Interviewer: The target is a GIY-YIG domain-containing protein from Snodgrassella.

Target sequence: MVVVLSASILAALPSLPQADAGWAVYLLYCKNDAFYCGITNRPAQRWQAHCSGNGARYTRMYPPLQMRLVCVGITKAAAARCEYRLKRLKAADKAVLWQLLGDFLPNS

Starting minibinder sequence: SIRKITANEAYDFVYDLVSDGMYEFESEIMSVPIGEARARYEKVAAKAVEKIVEDGKKTFGERLSDKGEKDYRANAENFLAIYFVIILEERQ

The two are predicted to dock like this:
């Protein structure tokens, strides 16, 4: 399978590099076969919160199966901007982006 | 007696509530001409912050201290301000 980044995906990604920042943008693949996009400066803790039903309303209704990080080490504002654009991608574009990312492994 | 919530727990809950209401928040800002967007933001954001604080009190009860409530409110205001700027950027 050939994976090609669309203009919509590229436009959503923040400019690199983003110095002096600890924020990440992430995707969750959920039980309803859809993706949830969020931001955090503590990915492992956010993953645990979503899995335990202590996250967003969406992920309480549709529990997450997996988390992947889109960008890391960026500012809160850059993460929020990326999140805004990713949430507005078509489902097919989110799926393509997801295929390009590796699974988040929260423990060491 | 009761363990107070941590700053991080409160922060995450605030983010989740802001995120859950983002499309409605954006719709309100986009419903007026750009020259009126700031005034609409101030009204909508104030209502959103009060709702977020009310939800926090309902969820955490005694675990949310007076200082925690002030920090909770400030975090809600900060997230909404960031998203307001982004909404304006995307409008043009």
């Amino acid at each position: 399978m050939v994976v090609v980044l669309s203009a919509s995906i590229l436009a959503a990604l923040p400019s690199l590099p983003q110095a002096d920042a600890g924020w990440a943008v992430y995707l969750l693949y959920c039980k309803n076969d859809a993706f949830y996009c969020g931001i955090t400066n503590r990915p492992a803790q956010r993953w645990q919160a979503h899995c335990s039903g202590n996250g967003a309303r969406y992920t309480r209704m549709y529990p997450p199966l997996q988390m992947r990080l889109v960008c890391v080490g960026i500012t809160k504002a850059a993460a929020a901007r990326c999140e805004y654009r990713l949430k507005r991608l078509k489902a097919a574009d989110k799926a393509v982006l997801w295929q390009l990312l590796g699974d988040f492994l929260p423990n060491s | 007696s009761i363990r107070k919530i941590t700053a991080n727990e409160a922060y995450d809950f605030v983010y989740d509530l802001v995120s859950d209401g983002m499309y409605e928040f954006e719709s309100e800002i986009m419903s007026v001409p750009i020259g009126e967007a700031r005034a609409r933001y101030e009204k909508v954001a104030a209502k959103a912050v009060e709702k977020i604080v009310e939800d926090g009190k309902k969820t955490f009860g005694e675990r949310l201290s007076d200082k925690g409530e002030k920090d909770y409110r400030a975090n809600a205001e900060n997230f909404l301000a960031i998203y307001f700027v982004i909404i304006l950027e995307e409008r043009q």

Designer: All structures and binding outcomes here are predicted, not measured.

Interviewer: What does glutamate in place of the binder's Tyr11 do?

Designer: It is predicted to improve binding. In helix 1, tyrosine rests against target Trp23 and hydrogen-bonds to Lys76. Glutamate keeps the Trp23 contact, forms a salt bridge with Lys76 and hydrogen-bonds to target Asn41. A negative charge probably suits this basic patch. The edit is kept.

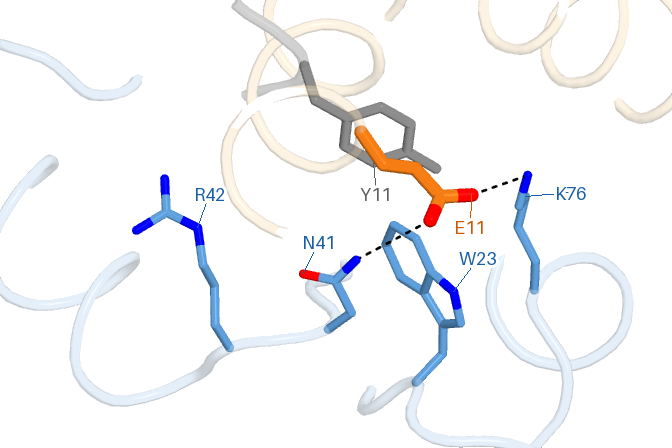
Glutamate (orange) in place of binder Tyr11 (gray), with target Trp23, Asn41, Arg42 and Lys76 (blue). Only one of the repeated predictions is pictured each time, with dashes for its possible hydrogen bonds; some don't hold up in repeat predictions, and the text doesn't count them.

Interviewer: And asparagine in place of binder Glu26, further along helix 1?

Designer: Predicted affinity is much lower, so glutamate stays. It lies against target Tyr84, hydrogen-bonds to it and pairs with Arg88. The shorter, neutral asparagine holds no lasting contact, though that loss alone may not explain the drop.

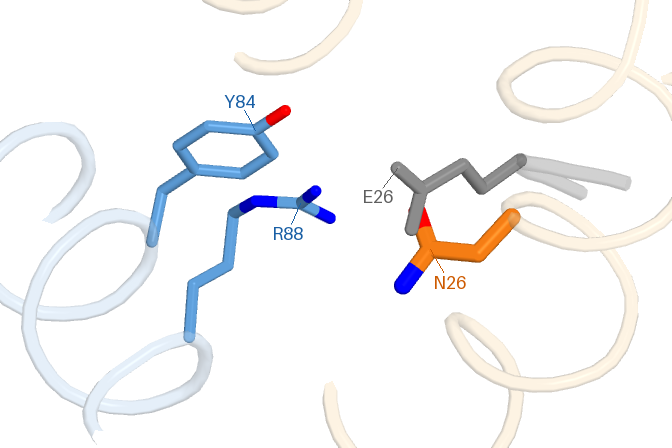
Asparagine in place of binder Glu26, with target Tyr84 and Arg88.

Interviewer: What about tyrosine in place of Glu89, in the binder's helix 3?

Designer: That is predicted to impair binding severely, and is dropped. Glutamate forms a salt bridge with target Arg81, which a neutral ring cannot do. That may be the cause, but the variant cannot be placed reliably, so its contacts are unknown.

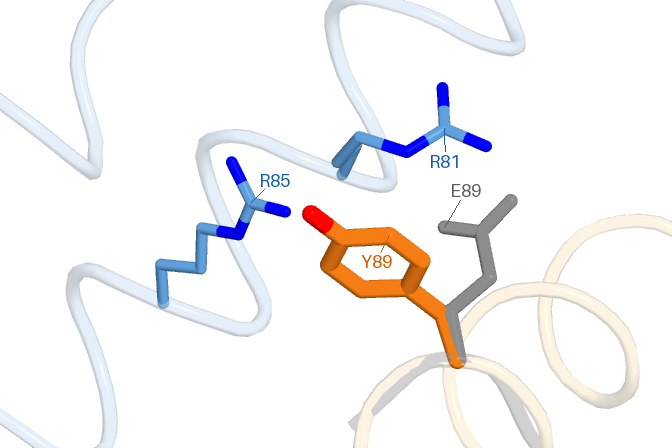
Tyrosine in place of binder Glu89, overlaid on the earlier design's pose, with target Arg81 and Arg85.

Interviewer: How does glutamine in place of binder Ser19 fare?

Designer: Predicted affinity is higher, and the edit carries forward. From helix 1, serine only grazes target Tyr36 and Lys87, whereas glutamine hydrogen-bonds to Lys87. A larger side chain may fit better here, but neighbouring contacts also shift, so the bond need not be the reason.

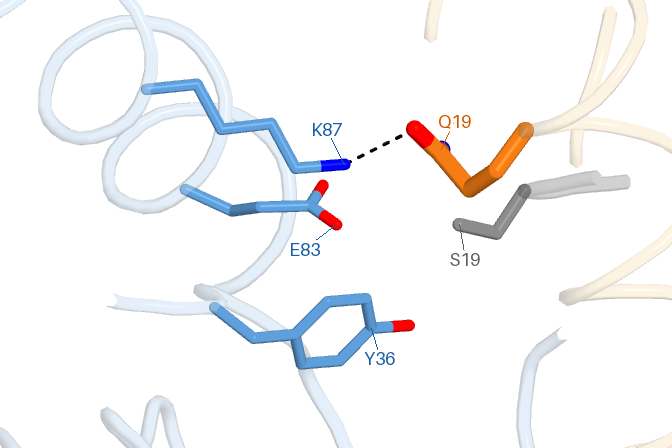
Glutamine in place of binder Ser19, with target Tyr36, Glu83 and Lys87.

Interviewer: Suppose the binder takes valine in place of Glu26 and glutamine in place of Glu90.

Designer: Together they are predicted to diminish binding sharply, and neither is kept. Both glutamates touch target Tyr84, and they pair with target Arg88 and Arg85 respectively. The edits remove both charges, but there is no dependable model of the complex, and the blame cannot be divided.

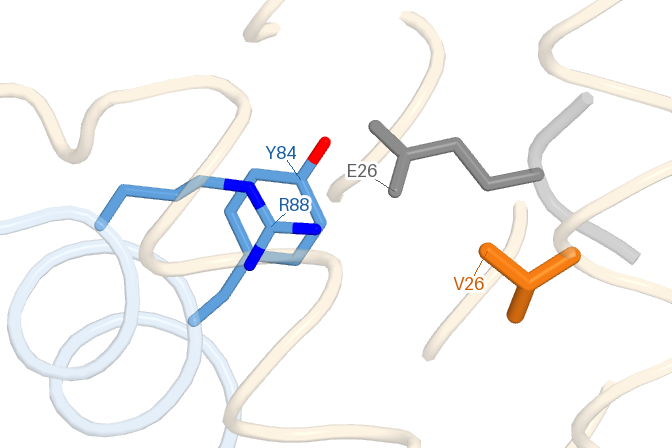
Valine in place of binder Glu26, overlaid on the earlier design's pose, with target Tyr84 and Arg88.

Interviewer: Methionine in place of binder Asn78?

Designer: It is predicted to impair binding, so asparagine remains. This helix 3 residue hydrogen-bonds to target Lys76, while methionine merely brushes it. The lysine's charged tip probably prefers a polar partner.

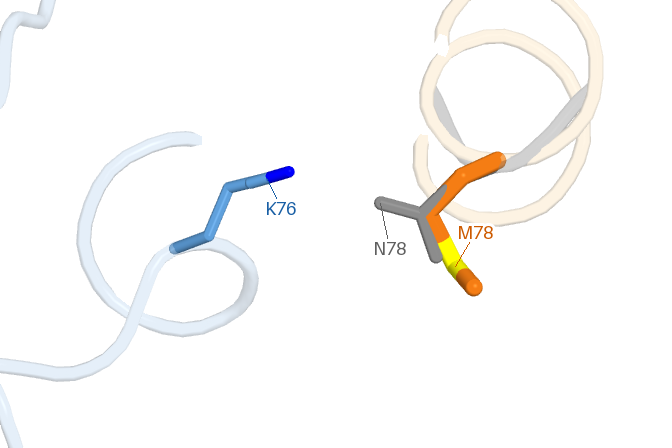
Methionine in place of binder Asn78, with target Lys76.

Interviewer: What happens with glutamate in place of Ala39, in the binder's helix 2?

Designer: Predicted affinity is about the same. Neither side chain makes sustained contact with the target, which probably explains the indifference. Alanine stays.

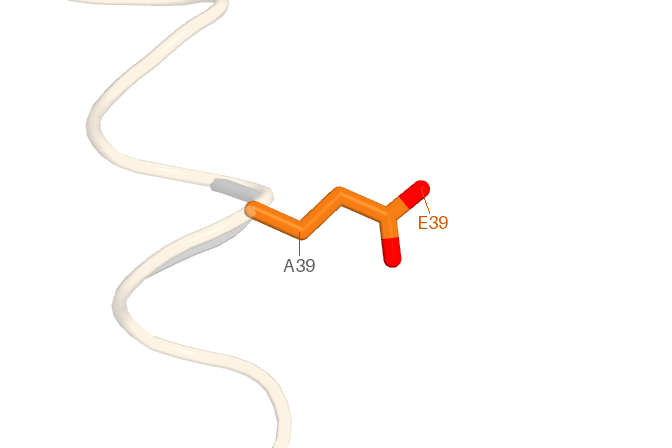
Glutamate in place of binder Ala39, with no target residue near enough to show.

Interviewer: And phenylalanine in place of binder Tyr83?

Designer: Predicted affinity is far lower, so tyrosine is retained. Either ring, projecting from helix 3, sits against target Ala80, but only tyrosine has the hydroxyl that hydrogen-bonds to target Glu83. Removing it probably leaves that carboxylate short of a partner within the interface.

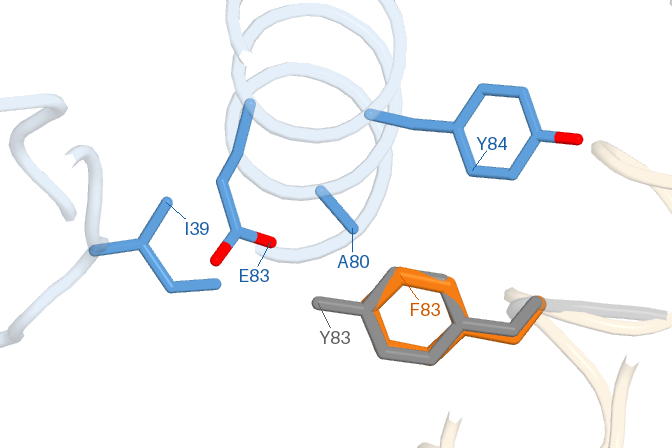
Phenylalanine in place of binder Tyr83, with target Ile39, Ala80, Glu83 and Tyr84.

Interviewer: What does lysine in place of binder Glu89 do?

Designer: It is predicted to diminish binding and is set aside. The salt bridge with target Arg81 gives way to two positive charges close together, so attraction presumably turns into repulsion.

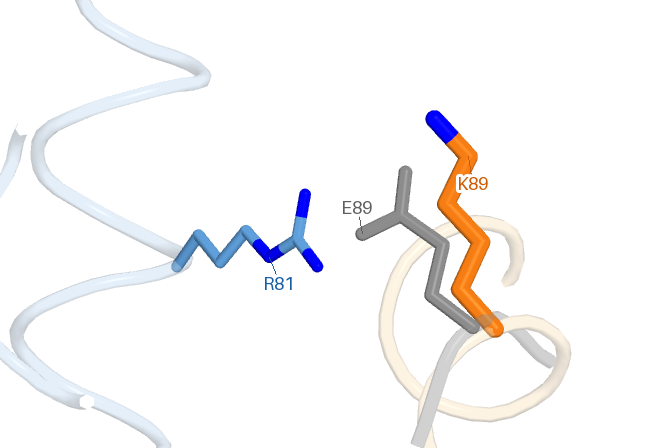
Lysine in place of binder Glu89, with target Arg81.

Interviewer: How about tyrosine in place of binder Ile86?

Designer: This edit is predicted to impair binding greatly, and isoleucine stays. From helix 3 it nestles against target Ala80, Arg81 and Tyr84. Tyrosine keeps those neighbours and adds a hydrogen bond to the backbone of target Ala77, but contacts shift elsewhere, and binder Glu26 no longer lies against Tyr84. The ring may be too bulky for this spot.

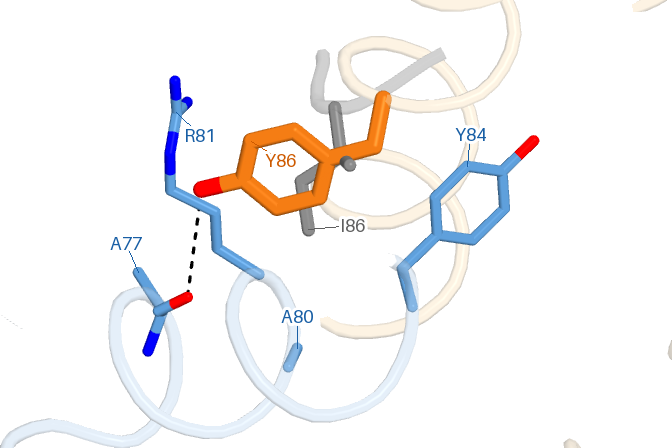
Tyrosine in place of binder Ile86, with target Ala77, Ala80, Arg81 and Tyr84.

Interviewer: The next trial gives the binder alanine in place of Val14 and isoleucine in place of Tyr72. What follows?

Designer: The pair is predicted to boost binding, and both join the best design so far. Neither position, in helices 1 and 3 respectively, engages the target steadily before or after. Elsewhere, binder Glu11 gains a salt bridge with target Arg42 and binder Phe79 meets target Trp23, while binder Ile82 leaves target Ala77. The helices may settle differently, but neither edit can be credited alone.

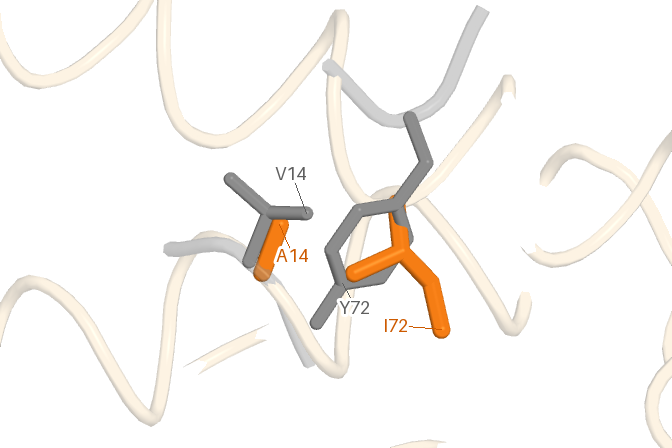
Alanine in place of binder Val14 and isoleucine in place of Tyr72, with no target residue near enough to show.

Interviewer: Lysine in place of binder Thr59?

Designer: Predicted binding is essentially unchanged, and threonine remains. Despite small shifts elsewhere, neither residue at this helix 2 position holds on to the target.

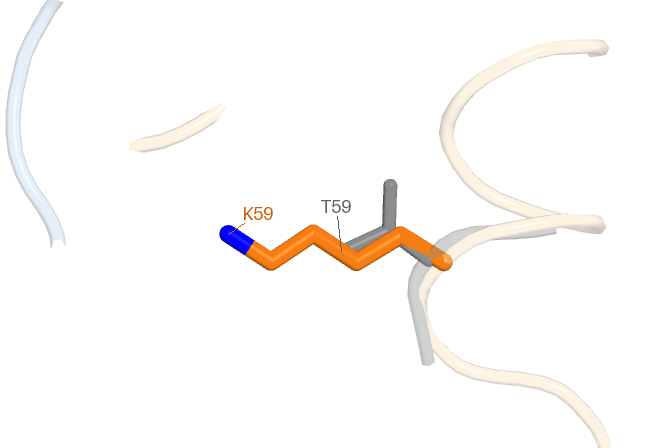
Lysine in place of binder Thr59, with no target residue near enough to show.

Interviewer: What about alanine in place of binder Glu26?

Designer: Predicted affinity holds roughly level, and the edit is not adopted. Alanine gives up the hydrogen bond to target Tyr84 and the salt bridge with Arg88, and only skims the ring. Those bonds therefore look dispensable, at least in this design. The contacts don't explain why asparagine costs so much more.

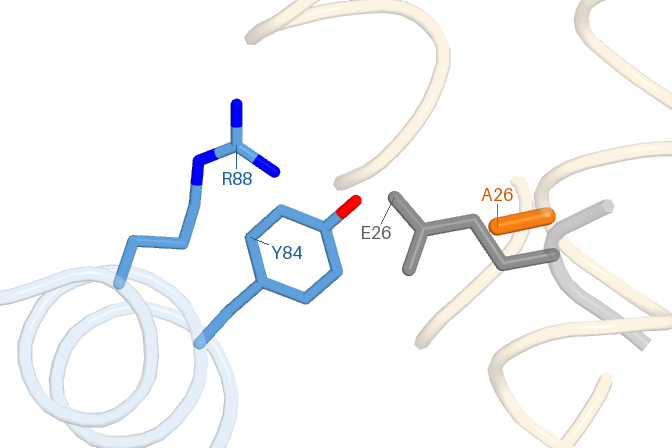
Alanine in place of binder Glu26, with target Tyr84 and Arg88.

Interviewer: And tryptophan in place of binder Glu89?

Designer: It is predicted to diminish binding greatly, so it is dropped. Tryptophan leans on target Arg81, and binder Glu90 picks up a salt bridge to that arginine. Apparently neither makes up for the charge pair from position 89.

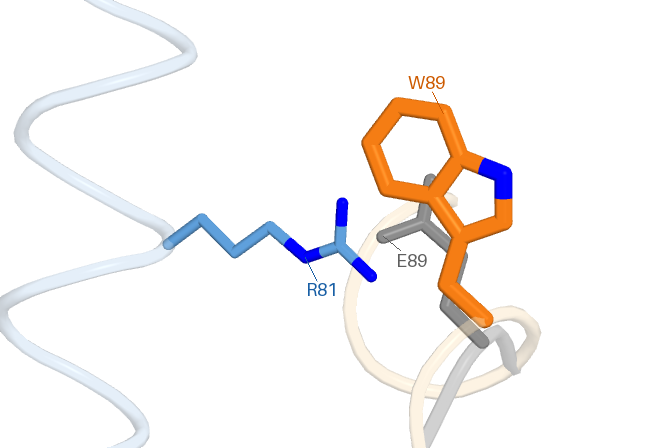
Tryptophan in place of binder Glu89, with target Arg81.

Interviewer: What if the binder has isoleucine in place of Glu89 and aspartate in place of Glu90?

Designer: Predicted affinity is much lower, and both glutamates stay. Isoleucine hardly reaches target Arg81, although aspartate pairs with it while keeping the Arg85 salt bridge and Tyr84 contact. Losing the acid at binder position 89 is a plausible cause, but this trial doesn't separate the edits.

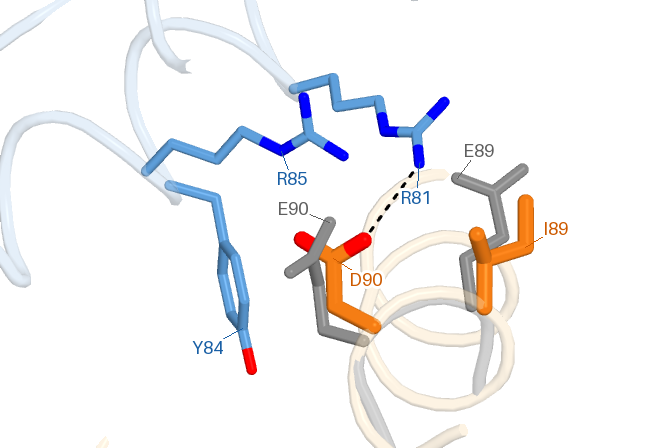
Isoleucine in place of binder Glu89 and aspartate in place of Glu90, with target Arg81, Tyr84 and Arg85.

Interviewer: How does tryptophan in place of binder Glu90 fare?

Designer: It makes little difference to predicted binding and is not kept. The salt bridge with target Arg85 goes, but the broad ring spreads over target Tyr84, Arg85 and Arg88. That packing may offset the lost charge pair.

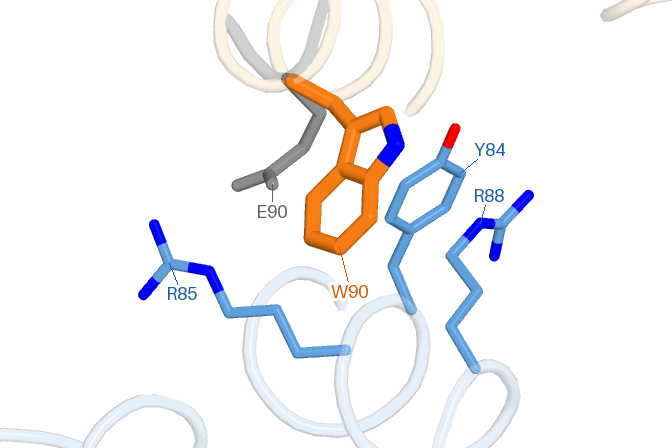
Tryptophan in place of binder Glu90, with target Tyr84, Arg85 and Arg88.

Interviewer: Alanine in place of binder Leu17, together with lysine in place of Thr59?

Designer: Predicted affinity scarcely moves, so neither carries forward. Position 17, in helix 1, has no persistent target contact either way, and the lysine's new brush with target Asn54 seems too light to matter.

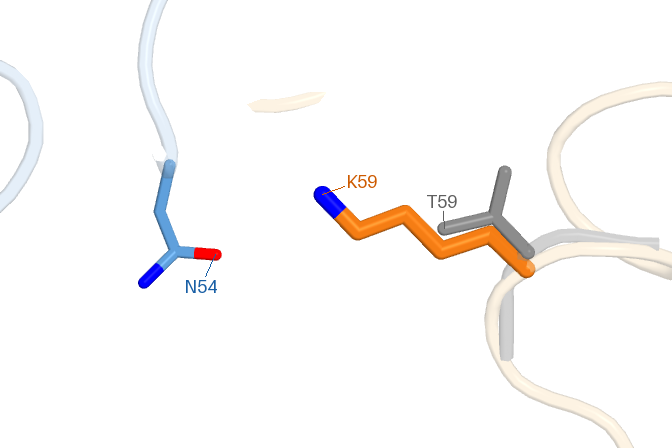
Lysine in place of binder Thr59, with target Asn54.

Interviewer: And valine in place of binder Gln19?

Designer: Predicted binding is comparable, and glutamine stays. Valine loses the hydrogen bond to target Lys87 and makes only glancing contact with target Tyr36, Glu83 and Lys87. That suggests the bond is not essential.

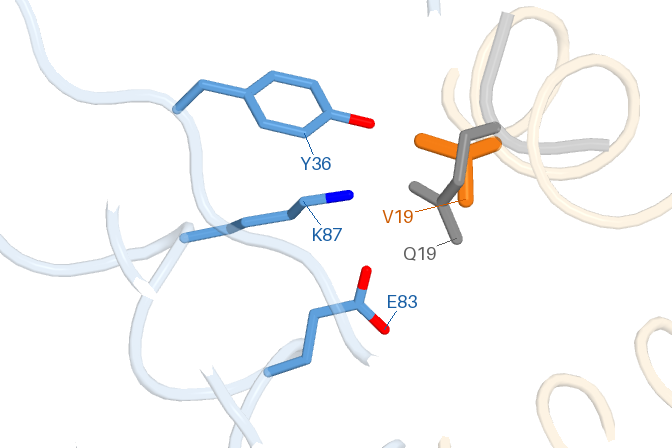
Valine in place of binder Gln19, with target Tyr36, Glu83 and Lys87.

Interviewer: Which design ranks best overall?

Designer: The one with glutamate in place of Tyr11, alanine in place of Val14, glutamine in place of Ser19 and isoleucine in place of Tyr72. Its predicted affinity is far higher than the starting design's, and its interface is modelled with confidence.

Its sequence: SIRKITANEAEDFAYDLVQDGMYEFESEIMSVPIGEARARYEKVAAKAVEKIVEDGKKTFGERLSDKGEKDIRANAENFLAIYFVIILEERQ

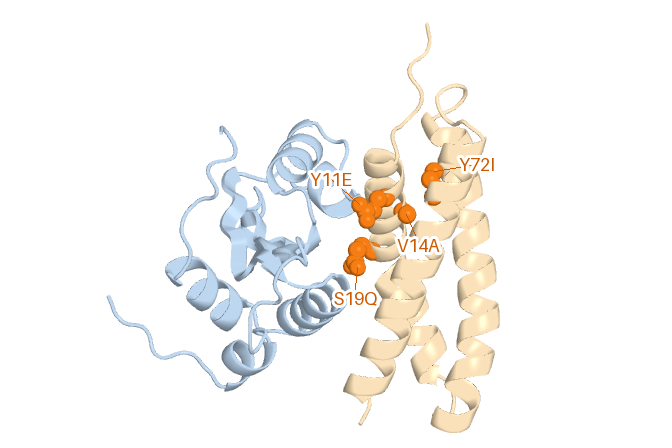
The final complex, with the target pale blue, the binder pale orange and side chains that differ from the start as orange spheres.

Interviewer: What does this target want from a binder?

Designer: The predictions favor acidic side chains on helices 1 and 3, facing the target's many basic residues. In helix 1, binder Glu11 and Asp12 pair with target Arg42, and binder Asp16 with target Arg46, while binder Tyr15 hydrogen-bonds to target Glu83 and the Ile39 backbone. Of those positions, only 11 is varied here, and glutamate outranks tyrosine.

In helix 3, they favor a polar Asn78 for target Lys76, the hydroxyl of Tyr83 for target Glu83, a compact hydrophobic Ile86 against target Ala80, Arg81 and Tyr84, and a negative Glu89 for target Arg81. Away from the interface, they favor binder Ala14 and Ile72 as a pair.

Some binder positions allow a choice: glutamine or valine at 19, glutamate or alanine at 26, and glutamate or tryptophan at 90. A modelled bond is therefore not always a necessary one. The predictions argue against asparagine at 26, valine at 26 combined with glutamine at 90, methionine at 78, phenylalanine at 83, tyrosine at 86 and giving up the acid at 89.